# Fitting a helical minibinder to DNA polymerase III subunit chi

How does a helix grip a surface made largely of loops? This site on DNA polymerase III subunit chi, from Chitinibacteraceae, mixes aromatic rings and prolines with charged side chains and exposed backbone. A binder must cover the greasy parts without leaving polar groups stranded. All structures and outcomes here are model predictions, and experiments might show something different.

Target sequence: MTQVTFYFNVRNREQALCQLVGKALAQKLSISVLAGSESAAYALDRLLWELPQTGFLPHCAADHGDAARTPIVVDHRVELMPARDALFNWTDGVPGGLERYARVIEIVDQSDDARSAARARWRAYLAHGITPEGIDLLELQARP

Starting binder, 85 residues: MSKESEEMKKRRKKLKELYHQFDLIVFELLQIASEETKKKIKKEGQEIRKKFLDLMSREEFSDEELKEMKKYKDEYLEIKKKLLQ

Predicted structure:
């Protein structure tokens, strides 16, 4: 059964994404990152390209020729997403095809809009018979 | 659109593909190398990664600069091939 985790109290959502993806790669997990739009996918592509300073986060679109051997797939087209160990939900809704992933990961910044949208997704996961877990990421990022 | 603009567009596309290939090769090497070798690969790989990012940020770069980046990628590919023998 798919496990859903919400990382909340996040100061910088983009930094948290890179850190959590990096930790998942260190655990040898395959990853999909689902963006809400083509422009959001483009922004994620550049983010994973530019931001990580301590690790390599190789990534590509779902239809890239190397997708099968690339540890991270980033795309907005849910129908193209491969089955993978973890899905990072970078959309505002509950992603389709939850059974394709062992884990679904939500990252929630401190804004009121993000918290409200996250509560709605939490309730939607409950309605799907999934009880999410919440983790305070601020305590995990307390180190400089 | 000038022919020079189209040549730069092609070079930029190739550079992005080389960067993807390089990142993937480094990631794969870090899965199979000894701990001592991992440390060296990670350090040197980060230095080469910075060169890729610097080149990608420029308005223009030459075919020779592109060939240099391909050379780094090919060197790492050879290291991977040797470790898999």
């Amino acid at each position: 059964m798919t496990q859903v985790t919400f990382y909340f109290n996040v100061r910088n959502r983009e930094q948290a994404l890179c850190q959590l993806v990096g930790k998942a790669l260190a655990q040898k997990l395959s990853i999909s990152v689902l963006a809400g739009s083509e422009s959001a996918a483009y922004a994620l592509d550049r983010l994973l390209w530019e931001l990580p300073q301590t690790g390599f986060l190789p990534h590509c679109a779902a239809d890239h020729g190397d997708a099968a051997r690339t540890p991270i797939v980033v795309d907005h087209r849910v129908e193209l997403m491969p089955a993978r160990d973890a899905l990072f939900n970078w959309t505002d809704g509950v992603p389709g095809g939850l059974e394709r992933y062992a884990r679904v990961i939500e990252i929630v910044d401190q804004s009121d809009d993000a918290r409200s949208a996250a509560r709605a997704r939490w309730r939607a996961y409950l309605a799907h018979g999934i009880t999410p877990e919440g983790i305070d990421l601020l305590e995990l990022q307390a180190r400089p | 659109m000038s022919k020079e603009s189209e040549e730069m567009k092609k070079r930029r596309k190739k550079l992005k593909e080389l960067y993807h290939q390089f990142d993937l090769i480094v990631f794969e090497l870090l899965q199979i190398a000894s701990e001592e070798t991992k440390k060296k690969i990670k350090k040197e790989g980060q230095e080469i990664r910075k060169k890729f990012l610097d080149l990608m940020s420029r308005e223009e770069f030459s075919d020779e600069e592109l060939k240099e980046m391909k050379k780094y990628k090919d060197e790492y590919l050879e290291i991977k091939k040797k470790l898999l023998q």

Every mutation is in the binder. Each variant is made from, and compared with, the best design so far, called the template.

## Around the target's W49 and F56

Does the Q46N variant retain, exceed or fall short of the template's binding?

Result: It is predicted to retain it. Binder Q46, in helix 2, rests against target F56, while the shorter asparagine only grazes target Q53, T54 and F56. Close packing here seems dispensable in the starting design, which remains the template.

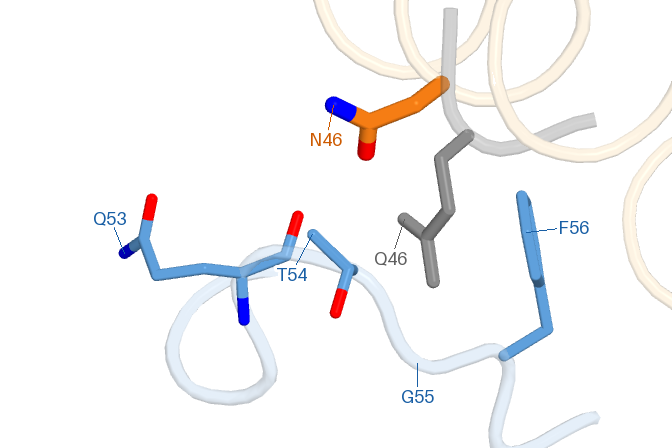
Q46N beside target Q53, T54 and F56, with the old side chain gray, the new one orange and target residues blue, as in all close-ups. The close-ups each come from a single predicted structure, whose polar contacts are dashed; the text counts only contacts that most of the models share.

Is binding gained or reduced with Q46G/R49G?

Result: Reduced, in the prediction. Binder R49, also in helix 2, hydrogen bonds to the backbone of target W49 and P52 and leans on F56. G49 loses all of this, and G46 hardly reaches F56. Two flexible glycines may also weaken the helix.

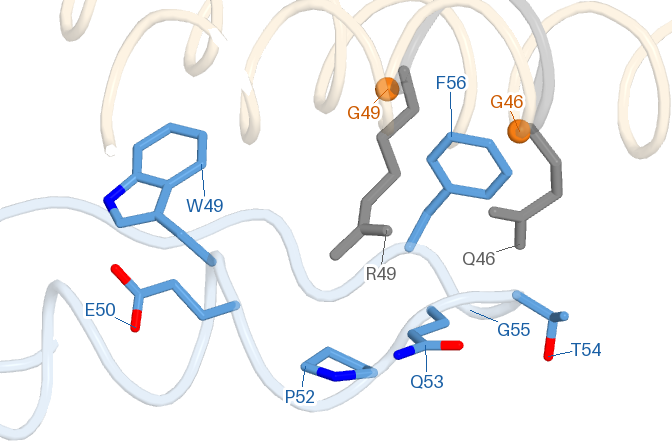
Q46G/R49G with target W49, P52 and F56.

Is F27I/Q46W an upgrade?

Result: No, a large predicted downgrade. Binder F27, in helix 1, covers target L25, P58 and P71, and Q46 meets F56. The variant cannot be placed reliably on the target, so whether the lost ring or the added bulk is responsible stays open.

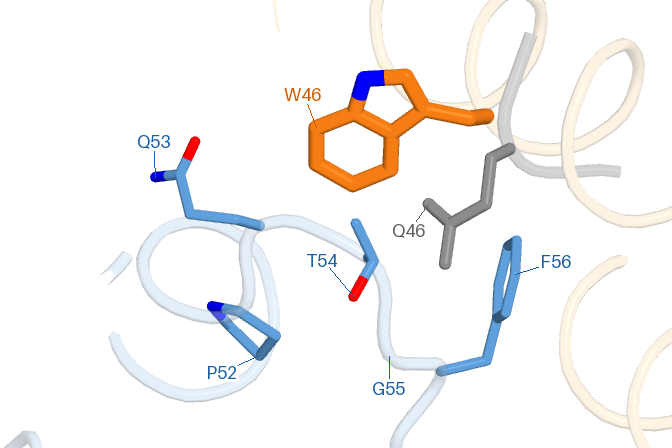
Q46W near target Q53, T54 and F56.

Does the Y19W/R49F variant bind more tightly or more loosely than the template?

Result: More loosely, as modelled. Binder position 19, in helix 1, contacts target W49 with either ring. F49 lies against target P52 and G55 but cannot donate arginine's hydrogen bonds. Elsewhere, binder L53 gains contact with target E50, and binder H20 loses its bond to target D66. The added nonpolar surface apparently fails to repay the losses.

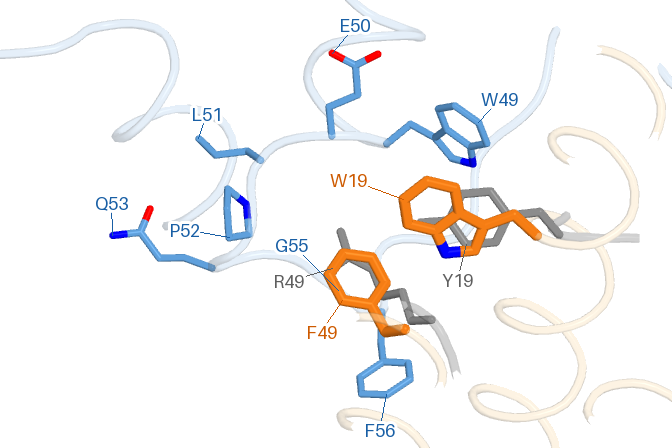
Y19W/R49F with target W49, P52, G55 and F56.

## Along the loop from P52 to P71

Is F27M/L30F likely to hurt the interaction?

Result: Yes, it is predicted to hurt badly. Flexible methionine replaces the ring over target L25, P58 and P71, while a ring replaces binder L30, which only skims target F56. No dependable bound structure emerges, and either mutation could be the cause.

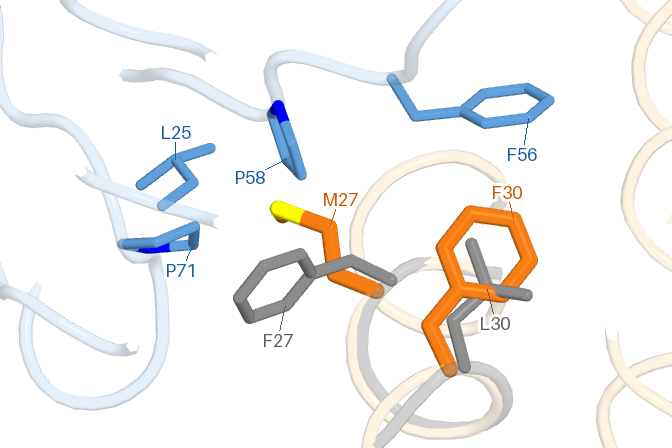
F27M/L30F laid onto the template's pose, with target L25, F56, P58 and P71.

Does the L24Y variant outperform the template at binding?

Result: No, it is computed to underperform by a wide margin. Binder L24, in helix 1, sits against target P58 and R69. Tyrosine alone is enough to leave the binder's placement uncertain, which suggests that a long, rigid ring does not fit this space.

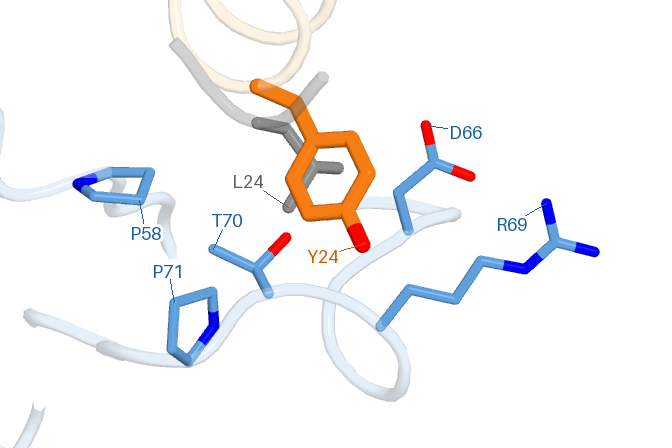
L24Y among target P58, R69, T70 and P71.

Does Q31P/R49Q retain, exceed or fall short of the template's binding?

Result: It retains it, by prediction. Proline gives up binder Q31's faint contact with target K28. Q49 stays against target F56 without arginine's backbone hydrogen bonds, so those bonds appear not to be essential, at least in this pairing.

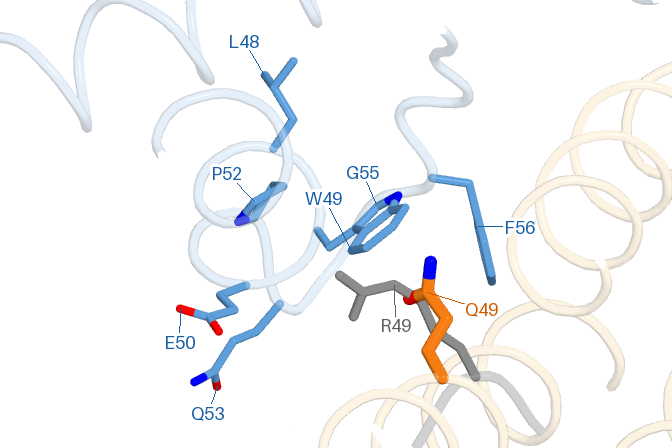
R49Q beside target W49, P52 and F56.

Is binding gained or reduced with H20F?

Result: Gained, and the predicted gain is large. Binder H20, in helix 1, hydrogen bonds to target D66 and the H59 backbone and touches T70. Phenylalanine forms neither bond but nestles against target H59, C60, H64, D66 and T70. Broad nonpolar cover probably pays better here than hydrogen bonds that compete with water. H20F becomes the template.

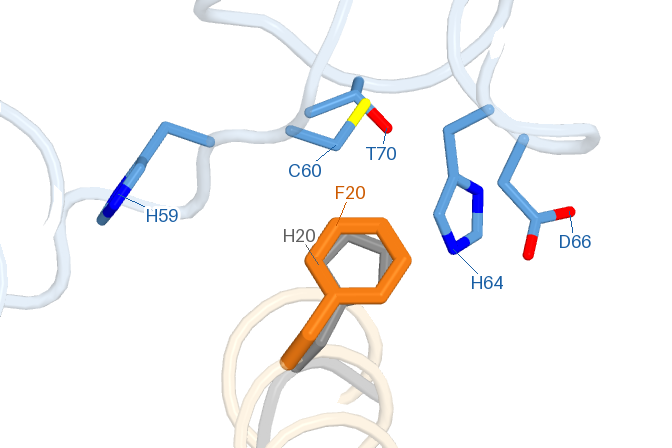
H20F against target H59, C60, H64, D66 and T70.

Is Q46S/R49Y an upgrade?

Result: No, the model makes it a steep downgrade. In this template, binder Q46 hydrogen bonds to the target T54 backbone and touches T54 and F56; serine just brushes F56. Y49 keeps contact with F56 but loses the bonds to target W49 and P52. Giving up both of helix 2's polar anchors together may explain the drop.

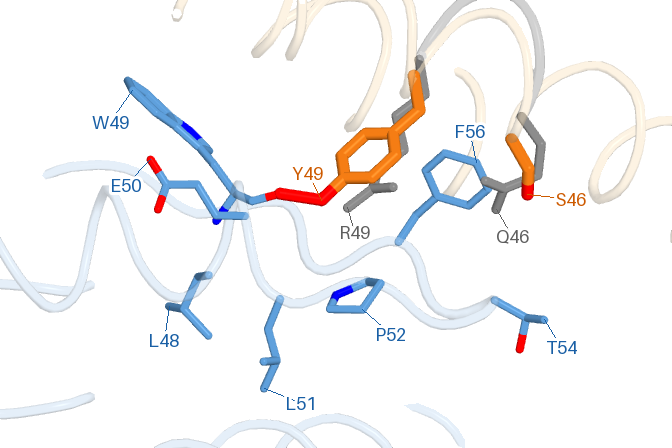
Q46S/R49Y with target W49, P52, T54 and F56.

## Helix 1 between the target's W49 and R69

Does L24D/E28V bind more tightly or more loosely than the template?

Result: Far more loosely, according to the prediction. Binder L24 contacts target P58 and R69, and binder E28 forms a salt bridge with R69. The pair puts charge at a nonpolar position and removes the bridging acid. Either could be costly, but there is no trustworthy bound structure to inspect.

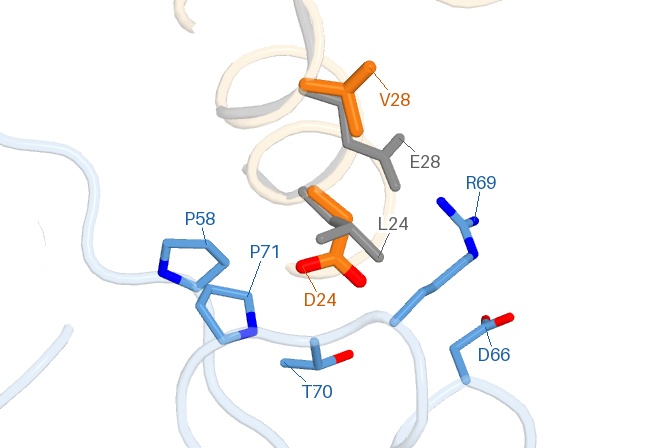
L24D/E28V laid onto the template's pose, near target P58, R69 and P71.

Is F20L/D23A likely to hurt the interaction?

Result: No, the modelled interaction stays about the same. L20 touches target W49 and H64, giving up most of the ring's patch. A23 adds target W49 and F56 to aspartate's P58 contact. Binder Y19 and F22 reach F56 and binder Q21 bonds to target R69, while binder K16 and Q46 lose contacts. The rearrangement seems to balance out, and the template stays.

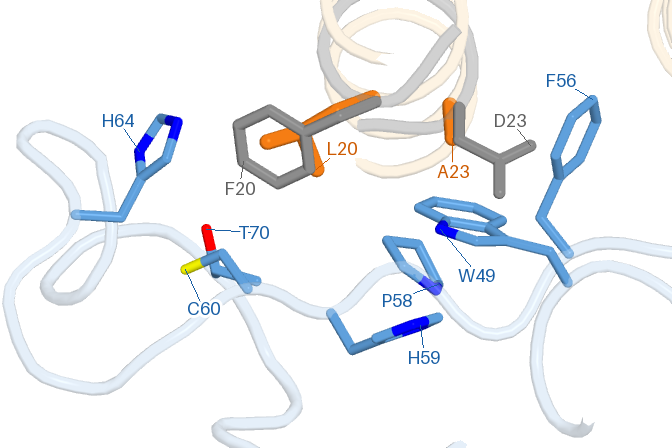
F20L/D23A with target W49, F56, P58 and H64.

Does K16R/F27W outperform the template at binding?

Result: Yes, it is predicted to outperform it. In helix 1, R16 keeps lysine's contact with target W49 but, in this model, lacks its salt bridge to target D45. W27 covers target P58 and P71, as phenylalanine does. A broader ring may suit the prolines, though the contacts do not explain the gain or assign it to either mutation. Both join the template.

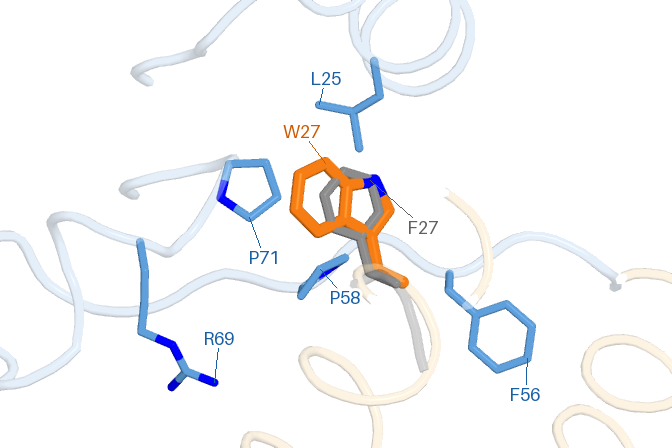
F27W beside target L25, P58 and P71.

Does M1N/D23Q retain, exceed or fall short of the template's binding?

Result: It is expected to retain it. The binder's first residue has no lasting target contact in either form. Q23 keeps the contact with target P58 and adds a hydrogen bond to the L57 backbone, which may simply replace one to water. Neither mutation is kept.

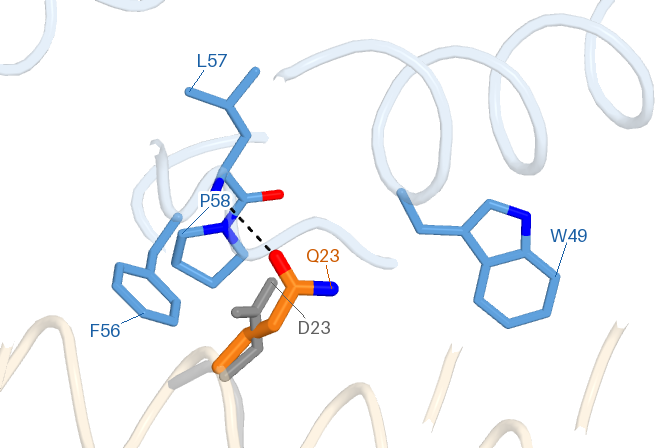
D23Q near target L57 and P58.

## The backbone edge and the proline patch

Is binding gained or reduced with R49K/M69F?

Result: Gained, as computed. K49 keeps the bonds to the target W49 and P52 backbone, adds one to G55, and rests on Q53 instead of F56. Lysine's compact charged tip may fit well among these carbonyls. Binder position 69, in helix 3, stays off the target but could act through the fold, and binder F52 gains contact with target W49 as binder Y19 loses it. The credit cannot be divided, and both mutations enter the template.

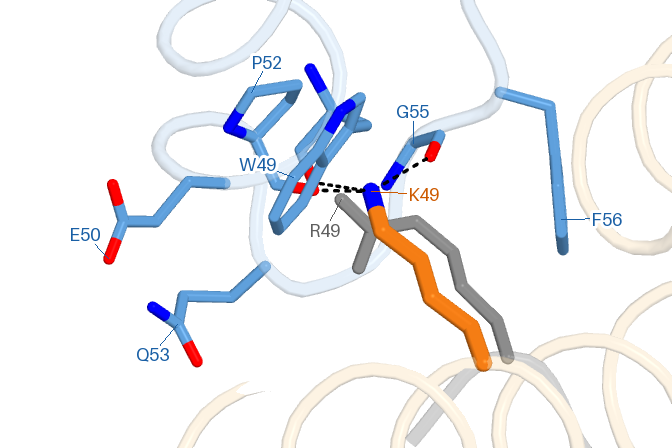
R49K with target W49, P52, Q53 and G55.

Is W27L/E28D an upgrade?

Result: No, a predicted downgrade. L27 touches target L25 as well as P58 and P71, and D28 keeps the salt bridge with target R69. Binder L24 shifts from R69 to target T70. With so much preserved, the cause is unclear; leucine may cover the prolines less well than a flat ring.

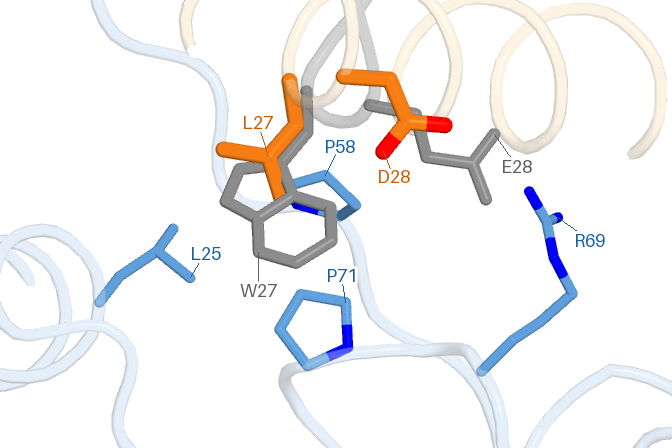
W27L/E28D with target L25, P58, R69 and P71.

Does W27K/K49V bind more tightly or more loosely than the template?

Result: Much more loosely, the model suggests, and with no convincing placement. Lysine brings charge to the position covering target P58 and P71, while valine cannot bond to the backbone of target W49, P52 and G55. Both patches plausibly suffer.

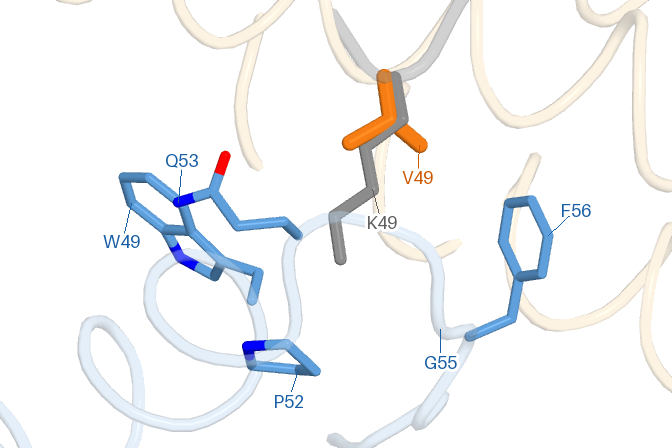
K49V laid onto the template's pose, near target W49, P52 and G55.

Is Q46L likely to hurt the interaction?

Result: Yes, it is predicted to hurt. Leucine still touches target T54 and F56 but loses the T54 backbone bond. Binder Y19, D23 and L30 gain contacts, while binder K49 leaves target Q53 and binder F52 leaves target W49. Since asparagine is tolerated in the starting design, a polar amide may matter more here than snug packing.

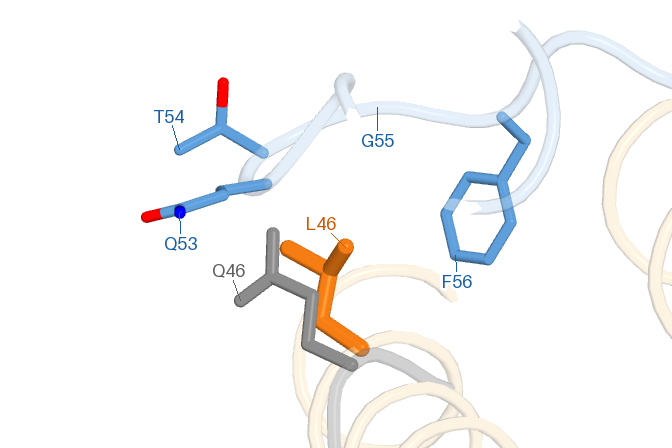
Q46L beside target T54 and F56.

Does E17Q/L24I outperform the template at binding?

Result: No, it underperforms in the prediction. In helix 1, Q17 loses glutamate's hydrogen bond to target H64, and I24 touches target T70 instead of P58 and R69. The lost charge or isoleucine's different branching could be responsible.

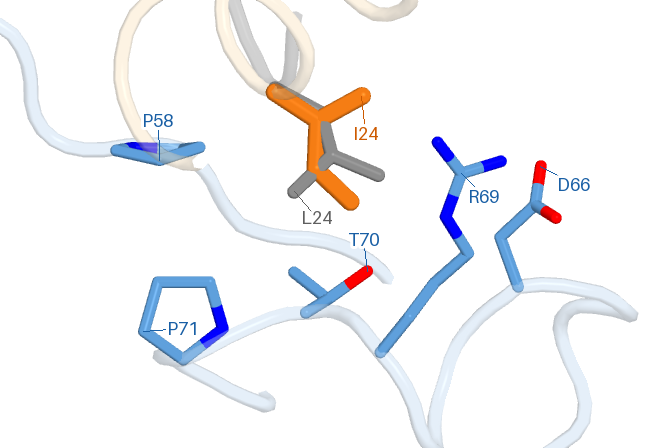
L24I among target P58, R69 and T70.

## The whole interface

The best design carries K16R/H20F/F27W/R49K/M69F and is predicted to bind far better than the start, with a confidently modelled interface.

Final binder: MSKESEEMKKRRKKLRELYFQFDLIVWELLQIASEETKKKIKKEGQEIKKKFLDLMSREEFSDEELKEFKKYKDEYLEIKKKLLQ

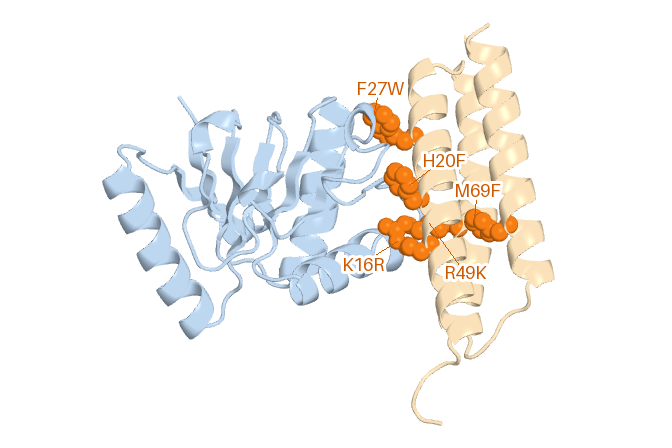
The final complex, with the target pale blue, the binder pale orange and side chains that differ from the start as orange spheres.

What does this target want from a binder? The predictions favor a nonpolar face on helix 1. Phenylalanine at binder position 20, against target H59, C60, H64, D66 and T70, is the clearest single gain, although leucine holds level when paired with D23A. Position 24 favors leucine against target P58 and R69. Position 27 favors an aromatic ring over target P58 and P71, though it is never changed alone.

Polar side chains surround this face. In the final model, binder R16 forms a salt bridge with target D45, bonds to H59 and rests on W49, while binder E17, E28 and Q31 pair with target H64, R69 and K28 respectively. On helix 2, the predictions favor long hydrogen bond donors facing the target backbone, Q46 and K49, with binder F52, L53 and M56 covering target W49.

They argue against tyrosine at binder position 24 and leucine at 46. Less certainly, because the evidence comes from paired mutations, they also argue against other replacements for L24, nonaromatic residues at 27, and glycine, valine or aromatic rings at 49.